Engineer: The target is a HEAT repeat domain-containing protein from Odoribacter: MENNEEILKKISSGDPEAIAEAVDTVKENGDLVIAGKLLDILSQPLAPSTITIIANLLADIKDNQFKDLLIQKLEQTSEGTLKKELLRIVWESSLDYSSYLDHFLQILQEDDFTVAFEASTVIENLVPHLMPEQRTKLTDILQIFPEDKKFLAENILEELSYQE

The starting design is a 72-residue minibinder: MLTEKQRKRFEQYFENLKEIFGDDFGVDFSFFSEESFKAELEKMPDERERRRLERIYKKLQRLIDKYEEAAQ

Predicted complex (target, then binder):
């Protein structure tokens, strides 16, 4: 079996045939180890096409254990462009991130608008899966939101009201 | 009629959406329609970008609706 270092080299190579081969290998035989390494590579300067390939692979992961890896990376990340990519992976994923609501809510409140916009998309997607106490907490916090993010809060509140 | 505060907020959201979409998306609220949005989707072979645009379009439609409602 091709080792993880060879896979990562091919994905970063700029060679379309090598990239396609590595993508197929990860789709067929990928595990949490290569997923973690792909997350780490996103912190590097990468061509936009390489970023898209990696993000697509990560968003398609079905293993629930990946959620903790992604959230840990998000917590370690202060750079806005990478934060936006990680949040996009979350809302594109089929995994249920509702247990991490507080992480996304903090980003919505504290980060710049473009990062907060992505976090709002994540939270809207979580609404159908939230427990009643989470819905109440979210509703209360959104009532007193900062002016520059009020529209994002209002969109989430509308989504909450639809579930009633 | 939009207030100056509403206009500035709308412009900020629009600029942030351009950063996300890129200038080539060509968002123009005067001509933005479901048909023009679907035409942009057909140009995108990557499903990841299509899902991204659909989410952004949904938020944009909510913004436009609130804009039009406030102008009443």
């Amino acid at each position: 079996m091709e080792n993880n270092e060879e896979i990562l080299k091919k994905i970063s190579s700029g060679d379309p045939e090598a990239i396609a081969e590595a993508v197929d290998t990860v789709k067929e035989n990928g595990d949490l180890v290569i997923a973690g390494k792909l997350l780490d590579i996103l912190s590097q300067p990468l061509a936009p096409s390489t970023i898209t390939i990696i993000a697509n692979l990560l968003a398609d992961i079905k293993d629930n254990q990946f959620k903790d890896l992604l959230i840990q990376k998000l917590e370690q990340t202060s750079e806005g462009t990478l934060k936006k990519e990680l949040l996009r992976i979350v809302w594109e994923s089929s995994l249920d991130y509702s247990s991490y609501l507080d992480h996304f809510l903090q980003i919505l409140q504290e980060d710049d608008f473009t990062v907060a916009f992505e976090a709002s998309t994540v939270i809207e997607n979580l609404v159908p899966h939230l427990m009643p106490e989470q819905r109440t907490k979210l509703t209360d916090i959104l009532q007193i939101f900062p002016e520059d993010k009020k529209f994002l809060a209002e969109n989430i509140l509308e989504e909450l009201s639809y579930q009633e | 009629m939009l207030t100056e505060k509403q206009r500035k907020r709308f412009e900020q959201y629009f600029e942030n959406l351009k950063e996300i979409f890129g200038d080539d998306f060509g968002v123009d609220f005067s001509f933005f329609s479901e048909e023009s949005f679907k035409a942009e989707l057909e140009k995108m072979p990557d499903e990841r970008e299509r899902r991204r645009l659909e989410r952004i379009y949904k938020k944009l439609q909510r913004l436009i609706d609130k804009y039009e409602e406030a102008a009443q």

Where is the site?

Analyst: It lies mostly on target helices, from T52 to D60, K84 to E92, F113 to E124 and K150 to E158, plus the loop from E147 to K149. The starting design has no reliable placement there. All structures and effects on binding here come from computation, with nothing measured.

Engineer: The first trial is R48I/R52Y, in binder helix 3. What happens?

Analyst: Predicted affinity decreases. Two positive side chains give way to a branched aliphatic one and an aromatic one, but neither version docks convincingly, so contacts cannot explain the loss. The starting design remains the parent, our best so far.

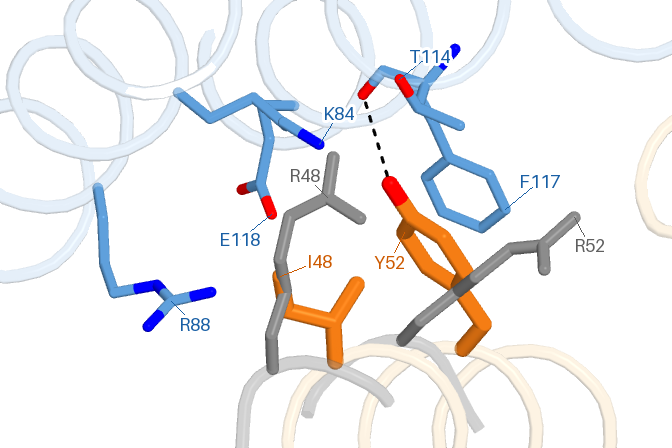
R48I/R52Y near target K84, R88 and F117, the old binder overlaid on the new pose, with old side chains gray, new ones orange and target residues blue. Each close-up shows one of several predicted models, with close polar atoms joined by dashes; the text counts only contacts that most of the models share.

Engineer: And R48K/R55K/K59A, in the same helix?

Analyst: The predicted effect is negative. The lysines preserve charge and the alanine removes one, but with the pose still uncertain there is no interface to interpret.

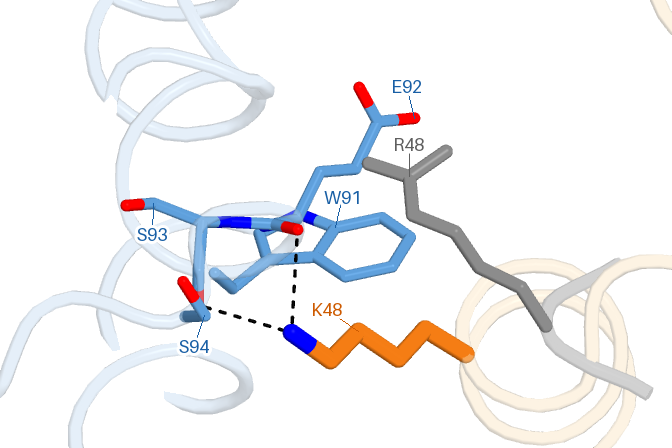
R48K near target W91 and E92, with the old binder overlaid on the new pose.

Engineer: What about K59M alone?

Analyst: Predicted affinity increases sharply. A confident pose emerges, with binder M59 resting against target F117, F151 and N155. Methionine is long and flexible like lysine but uncharged, which probably suits a position enclosed by aromatic rings. This becomes the parent.

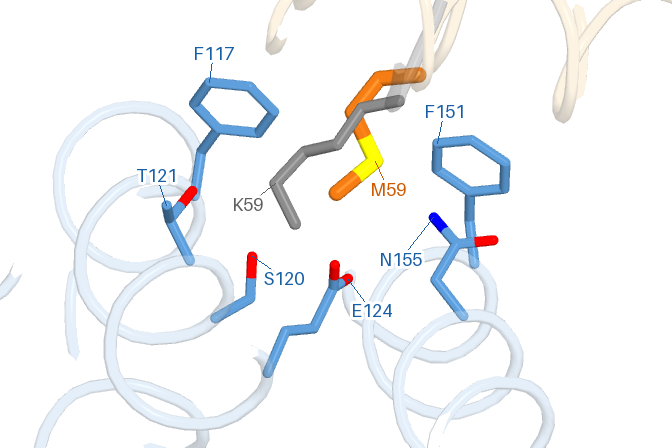
K59M with target F117, F151 and N155.

Engineer: How does R52A/R55K fare?

Analyst: It is expected to be a much weaker binder, and the pose becomes unreliable. In the parent, binder R52 lies against target R88 and W91 and forms a salt bridge with E92. Binder R55 touches target W91 and F117, pairs with E118 and hydrogen-bonds to T121. Both sit near the like charge of R88, yet their other contacts may outweigh that. Neither substitution can be blamed individually.

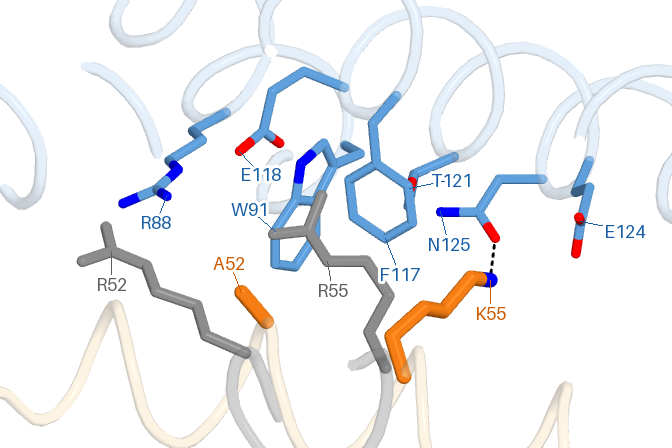
R52A/R55K with target R88, W91, F117, E118 and T121.

Engineer: Further along helix 3, what does L63M/K66E do?

Analyst: Predicted affinity drops. Binder residue 63 meets target F151 either way. The charge reversal at binder 66 trades salt bridges to target E154 and E158 for one to K150, plausibly a poor exchange beside those acids. Contacts also shift elsewhere, and the methionine may contribute.

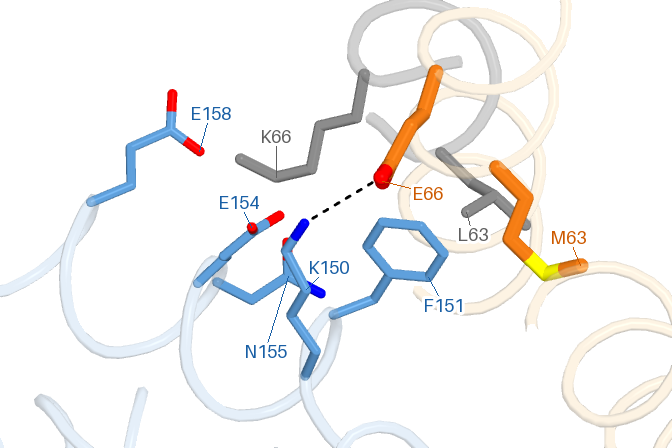
L63M/K66E with target K150, F151, E154 and E158.

Engineer: What about L17F/R51A, in helices 1 and 3?

Analyst: The predicted effect is strongly positive. Binder L17 only grazes target F117, whereas F17 nestles among F113, F117 and F151. Binder residue 51 has no lasting contact in either form, so the larger ring filling an aromatic patch is the likelier cause, though it is not isolated. Binder D24 also gains a salt bridge to target K84, and binder D46 a hydrogen bond to target N56. Both substitutions carry forward.

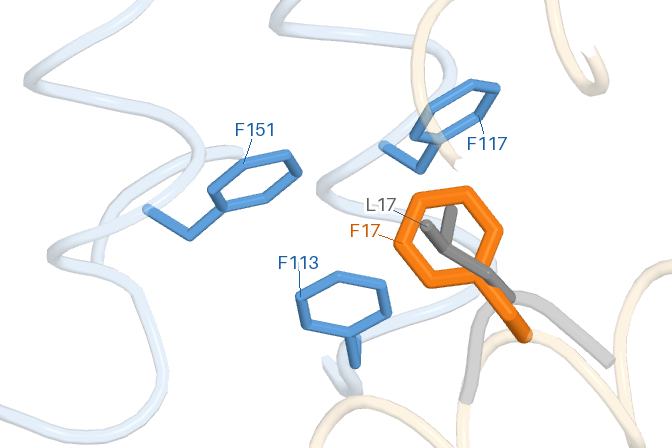
L17F with target F113, F117 and F151.

Engineer: And N16G/E19K/I20A, all in helix 1?

Analyst: Predicted affinity falls steeply. In the parent, binder N16 leans on target F113, binder E19 on T114, and binder I20 on F113, T114 and F117. Their replacements hardly reach the surface. Lost packing probably matters, and glycine can loosen a helix, but the substitutions cannot be separated here.

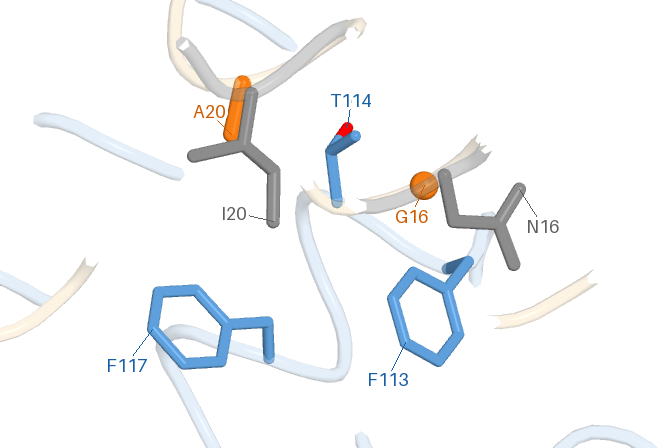
N16G and I20A with target F113, T114 and F117.

Engineer: What does D24L do at the end of that helix?

Analyst: It gives what is expected to be a weaker binder. Binder D24 forms a salt bridge with target K84 while sitting near the like-charged E118. Leucine removes both interactions and finds no stable contact, suggesting the attraction is worth more than the repulsion costs.

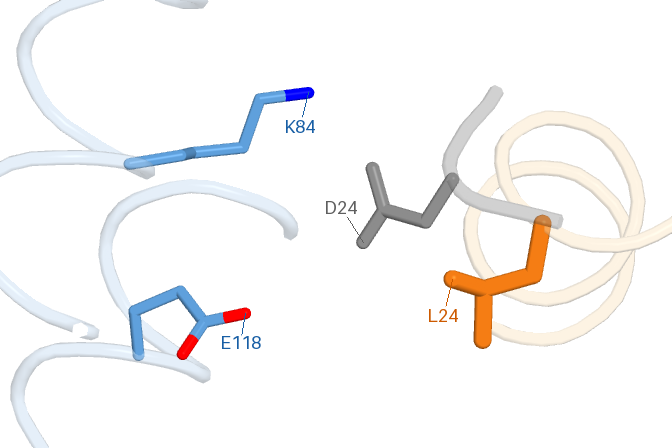
D24L with target K84 and E118.

Engineer: How about I20A/R62K?

Analyst: The predicted effect is strongly negative. Binder A20 keeps target T114 but loses F113 and F117. Binder K62 leaves target F151 for a hydrogen bond to N155 and a salt bridge to E158. Those look reasonable, so I suspect the hydrophobic packing lost at position 20.

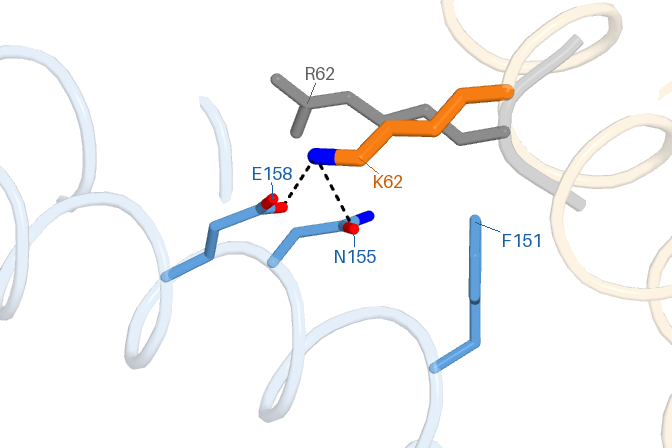
R62K with target F151, N155 and E158.

Engineer: What comes of E19Y/D23Y/E49L?

Analyst: Predicted affinity decreases greatly, and the binder no longer has a dependable placement. In the parent, binder E19 touches target T114, binder D23 brushes K84, and binder E49 hydrogen-bonds to target T52. Bulky, less polar replacements may fit these edges badly, but such modest contacts do not readily explain so large a loss.

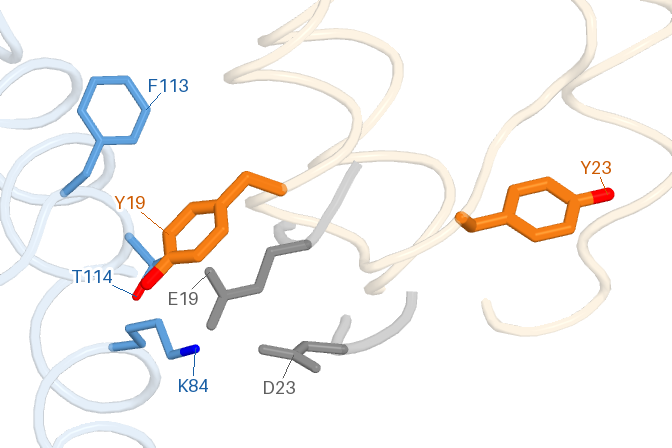
E19Y and D23Y with target K84, F113 and T114.

Engineer: And Y13W, in helix 1?

Analyst: Predicted affinity is essentially unchanged, so the parent stays. Binder Y13 sits against target F113, D148 and F151 and hydrogen-bonds to the backbone of E147, K150 and F151. Tryptophan keeps the aromatic contacts, adds packing with K150 and bonds to the D148 backbone instead. Either ring apparently serves, since each combines a flat face with a hydrogen-bond donor.

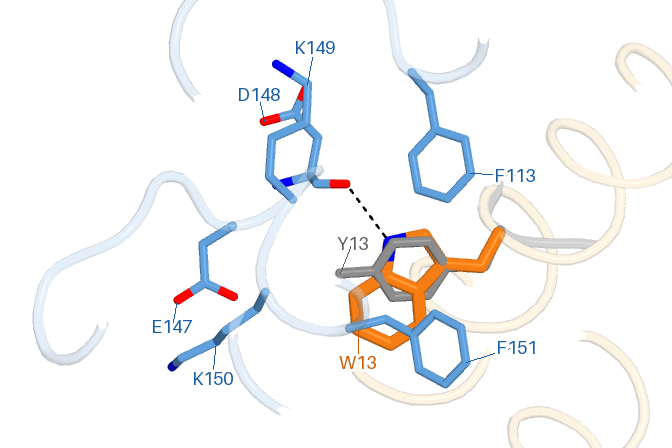
Y13W with target F113, F151 and the E147 to K150 stretch.

Engineer: What does R62K do by itself?

Analyst: The predicted effect is neutral, and it is not kept. Binder K62 lies against target F151 just as the arginine does. This points to I20A as the source of the loss in the earlier pair.

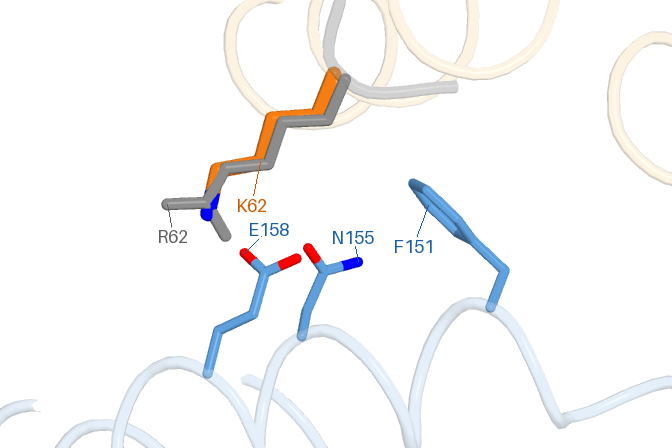
R62K with target F151, N155 and E158.

Engineer: And R62H?

Analyst: It is expected to bind about as well as the parent, which stays. Binder H62 keeps target F151 and adds a hydrogen bond to N155. That bond brings no evident gain, perhaps because water already satisfies these polar groups.

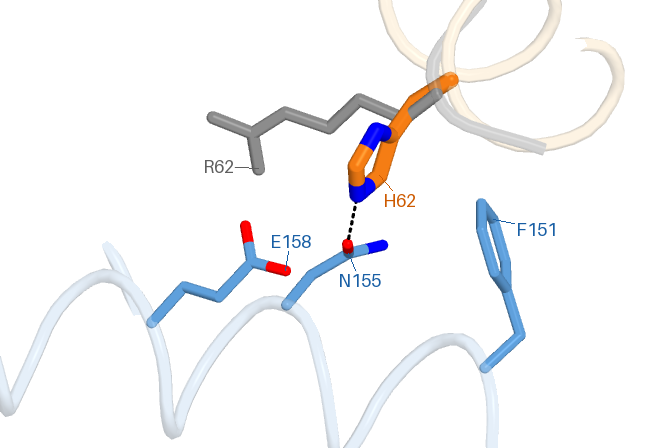
R62H with target F151, N155 and E158.

Engineer: What about R52N?

Analyst: Predicted affinity holds level, and the parent is retained. Binder N52 still touches target R88, losing both the charge repulsion and the W91 contact. Its neighbours may compensate: binder E49 pairs with target R88, and binder R55 reaches W91 while giving up E124. Arginine at 52 therefore seems dispensable in this parent.

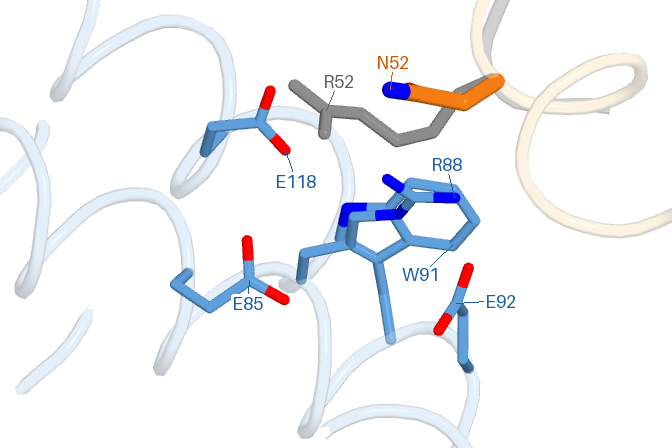
R52N with target R88, W91 and E92.

Engineer: How does L63H turn out?

Analyst: This is expected to be a far weaker binder, with no trustworthy pose. Binder L63 rests against target F151. A polar, rigid histidine probably suits that hydrophobic contact poorly, and it may also disturb the binder's own packing.

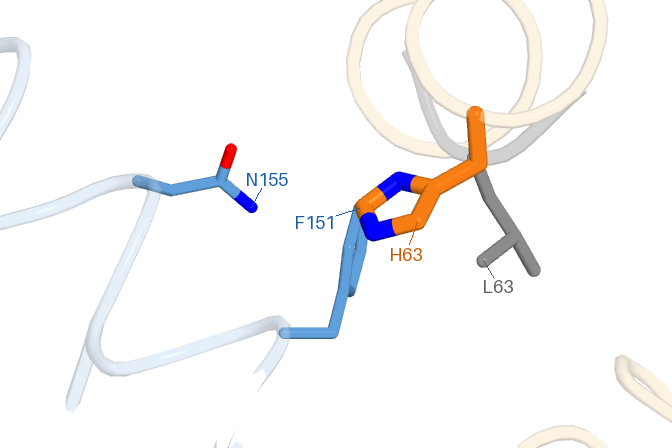
L63H near target F151 and N155, with the variant overlaid on the parent's pose.

Engineer: And M59Q?

Analyst: The predicted effect is large and negative. Binder Q59 keeps target F117 but loses F151 and N155, and binder R55 loses its salt bridge to target E124. Glutamine is close to methionine in size, so together with the original lysine it suggests this position needs a nonpolar side chain.

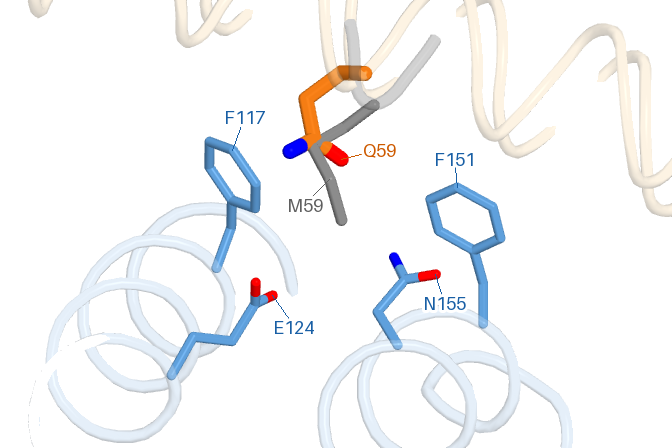
M59Q with target F117, E124, F151 and N155.

Engineer: What happens with R9L/E49Q/R62K, across helices 1 and 3?

Analyst: Predicted affinity increases. Binder L9 settles against target E147, which the arginine only skims. Binder Q49 keeps the hydrogen bond to target T52 and adds packing there. Binder K62 retains target F151, hydrogen-bonds to N155 and pairs with E158. Since R62K alone is neutral, the gain probably involves the other substitutions or the combination. All three enter the parent.

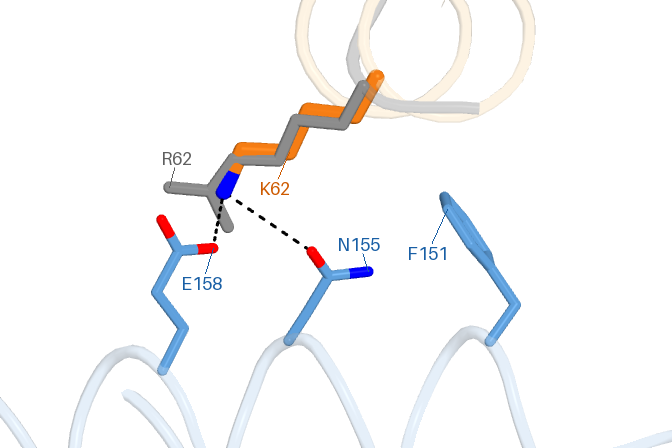
R62K with target F151, N155 and E158.

Engineer: And Q6E/Y13W/N16G, in helix 1?

Analyst: Predicted affinity stays about the same, so none is adopted. Binder residue 6 makes no persistent contact either way. Binder W13 keeps target F113, D148 and F151, adds K150 and shifts its backbone hydrogen bonding to D148. Binder G16 and I20 both lose their hold on target F113. Glycine being tolerated here hints that N16G is not the main problem in N16G/E19K/I20A.

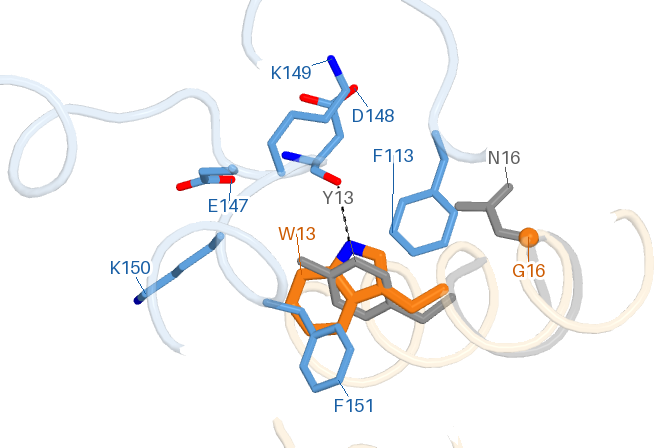
Y13W and N16G with target F113, D148, K150 and F151.

Engineer: Which design is best overall?

Analyst: The one carrying R9L/L17F/E49Q/R51A/K59M/R62K. It has a confident modelled interface and is expected to be a much stronger binder than the start.

Its sequence is: MLTEKQRKLFEQYFENFKEIFGDDFGVDFSFFSEESFKAELEKMPDERQRARLERIYKMLQKLIDKYEEAAQ

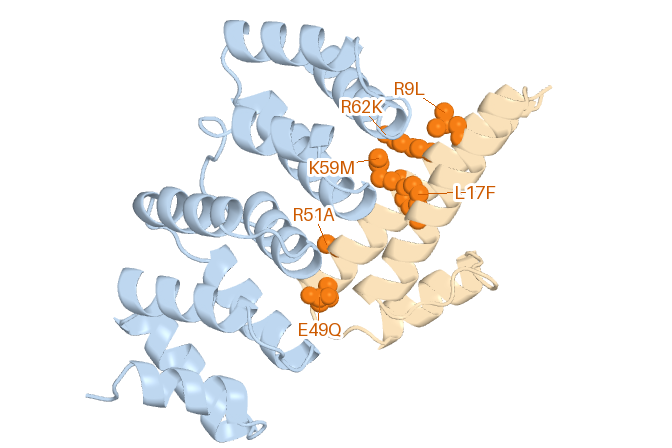
The final complex, with the target pale blue, the binder pale orange and side chains that differ from the start as orange spheres.

Engineer: So what does this target want from a binder?

Analyst: The predictions favor hydrophobic coverage of target F113, F117 and F151. On the binder, that means phenylalanine at 17, a substantial aliphatic residue like isoleucine at 20, methionine at 59 and leucine at 63. Position 13 accepts tyrosine or tryptophan, which also hydrogen-bond to the target backbone.

Around that core, they favor complementary charges: binder D24 facing target K84 and R88, binder R55 facing E124, and binder K66 facing E154, although only D24 is tested alone. Binder positions 52 and 62 tolerate some polar alternatives, and extra hydrogen bonds there need not help.

They argue against polar or charged side chains at binder 59, histidine at 63, shrinking 20 and replacing the acid at 24 with a hydrophobe. Less certainly, they also disfavor reversing the charge at 66 and placing bulky nonpolar groups together at 19, 23 and 49.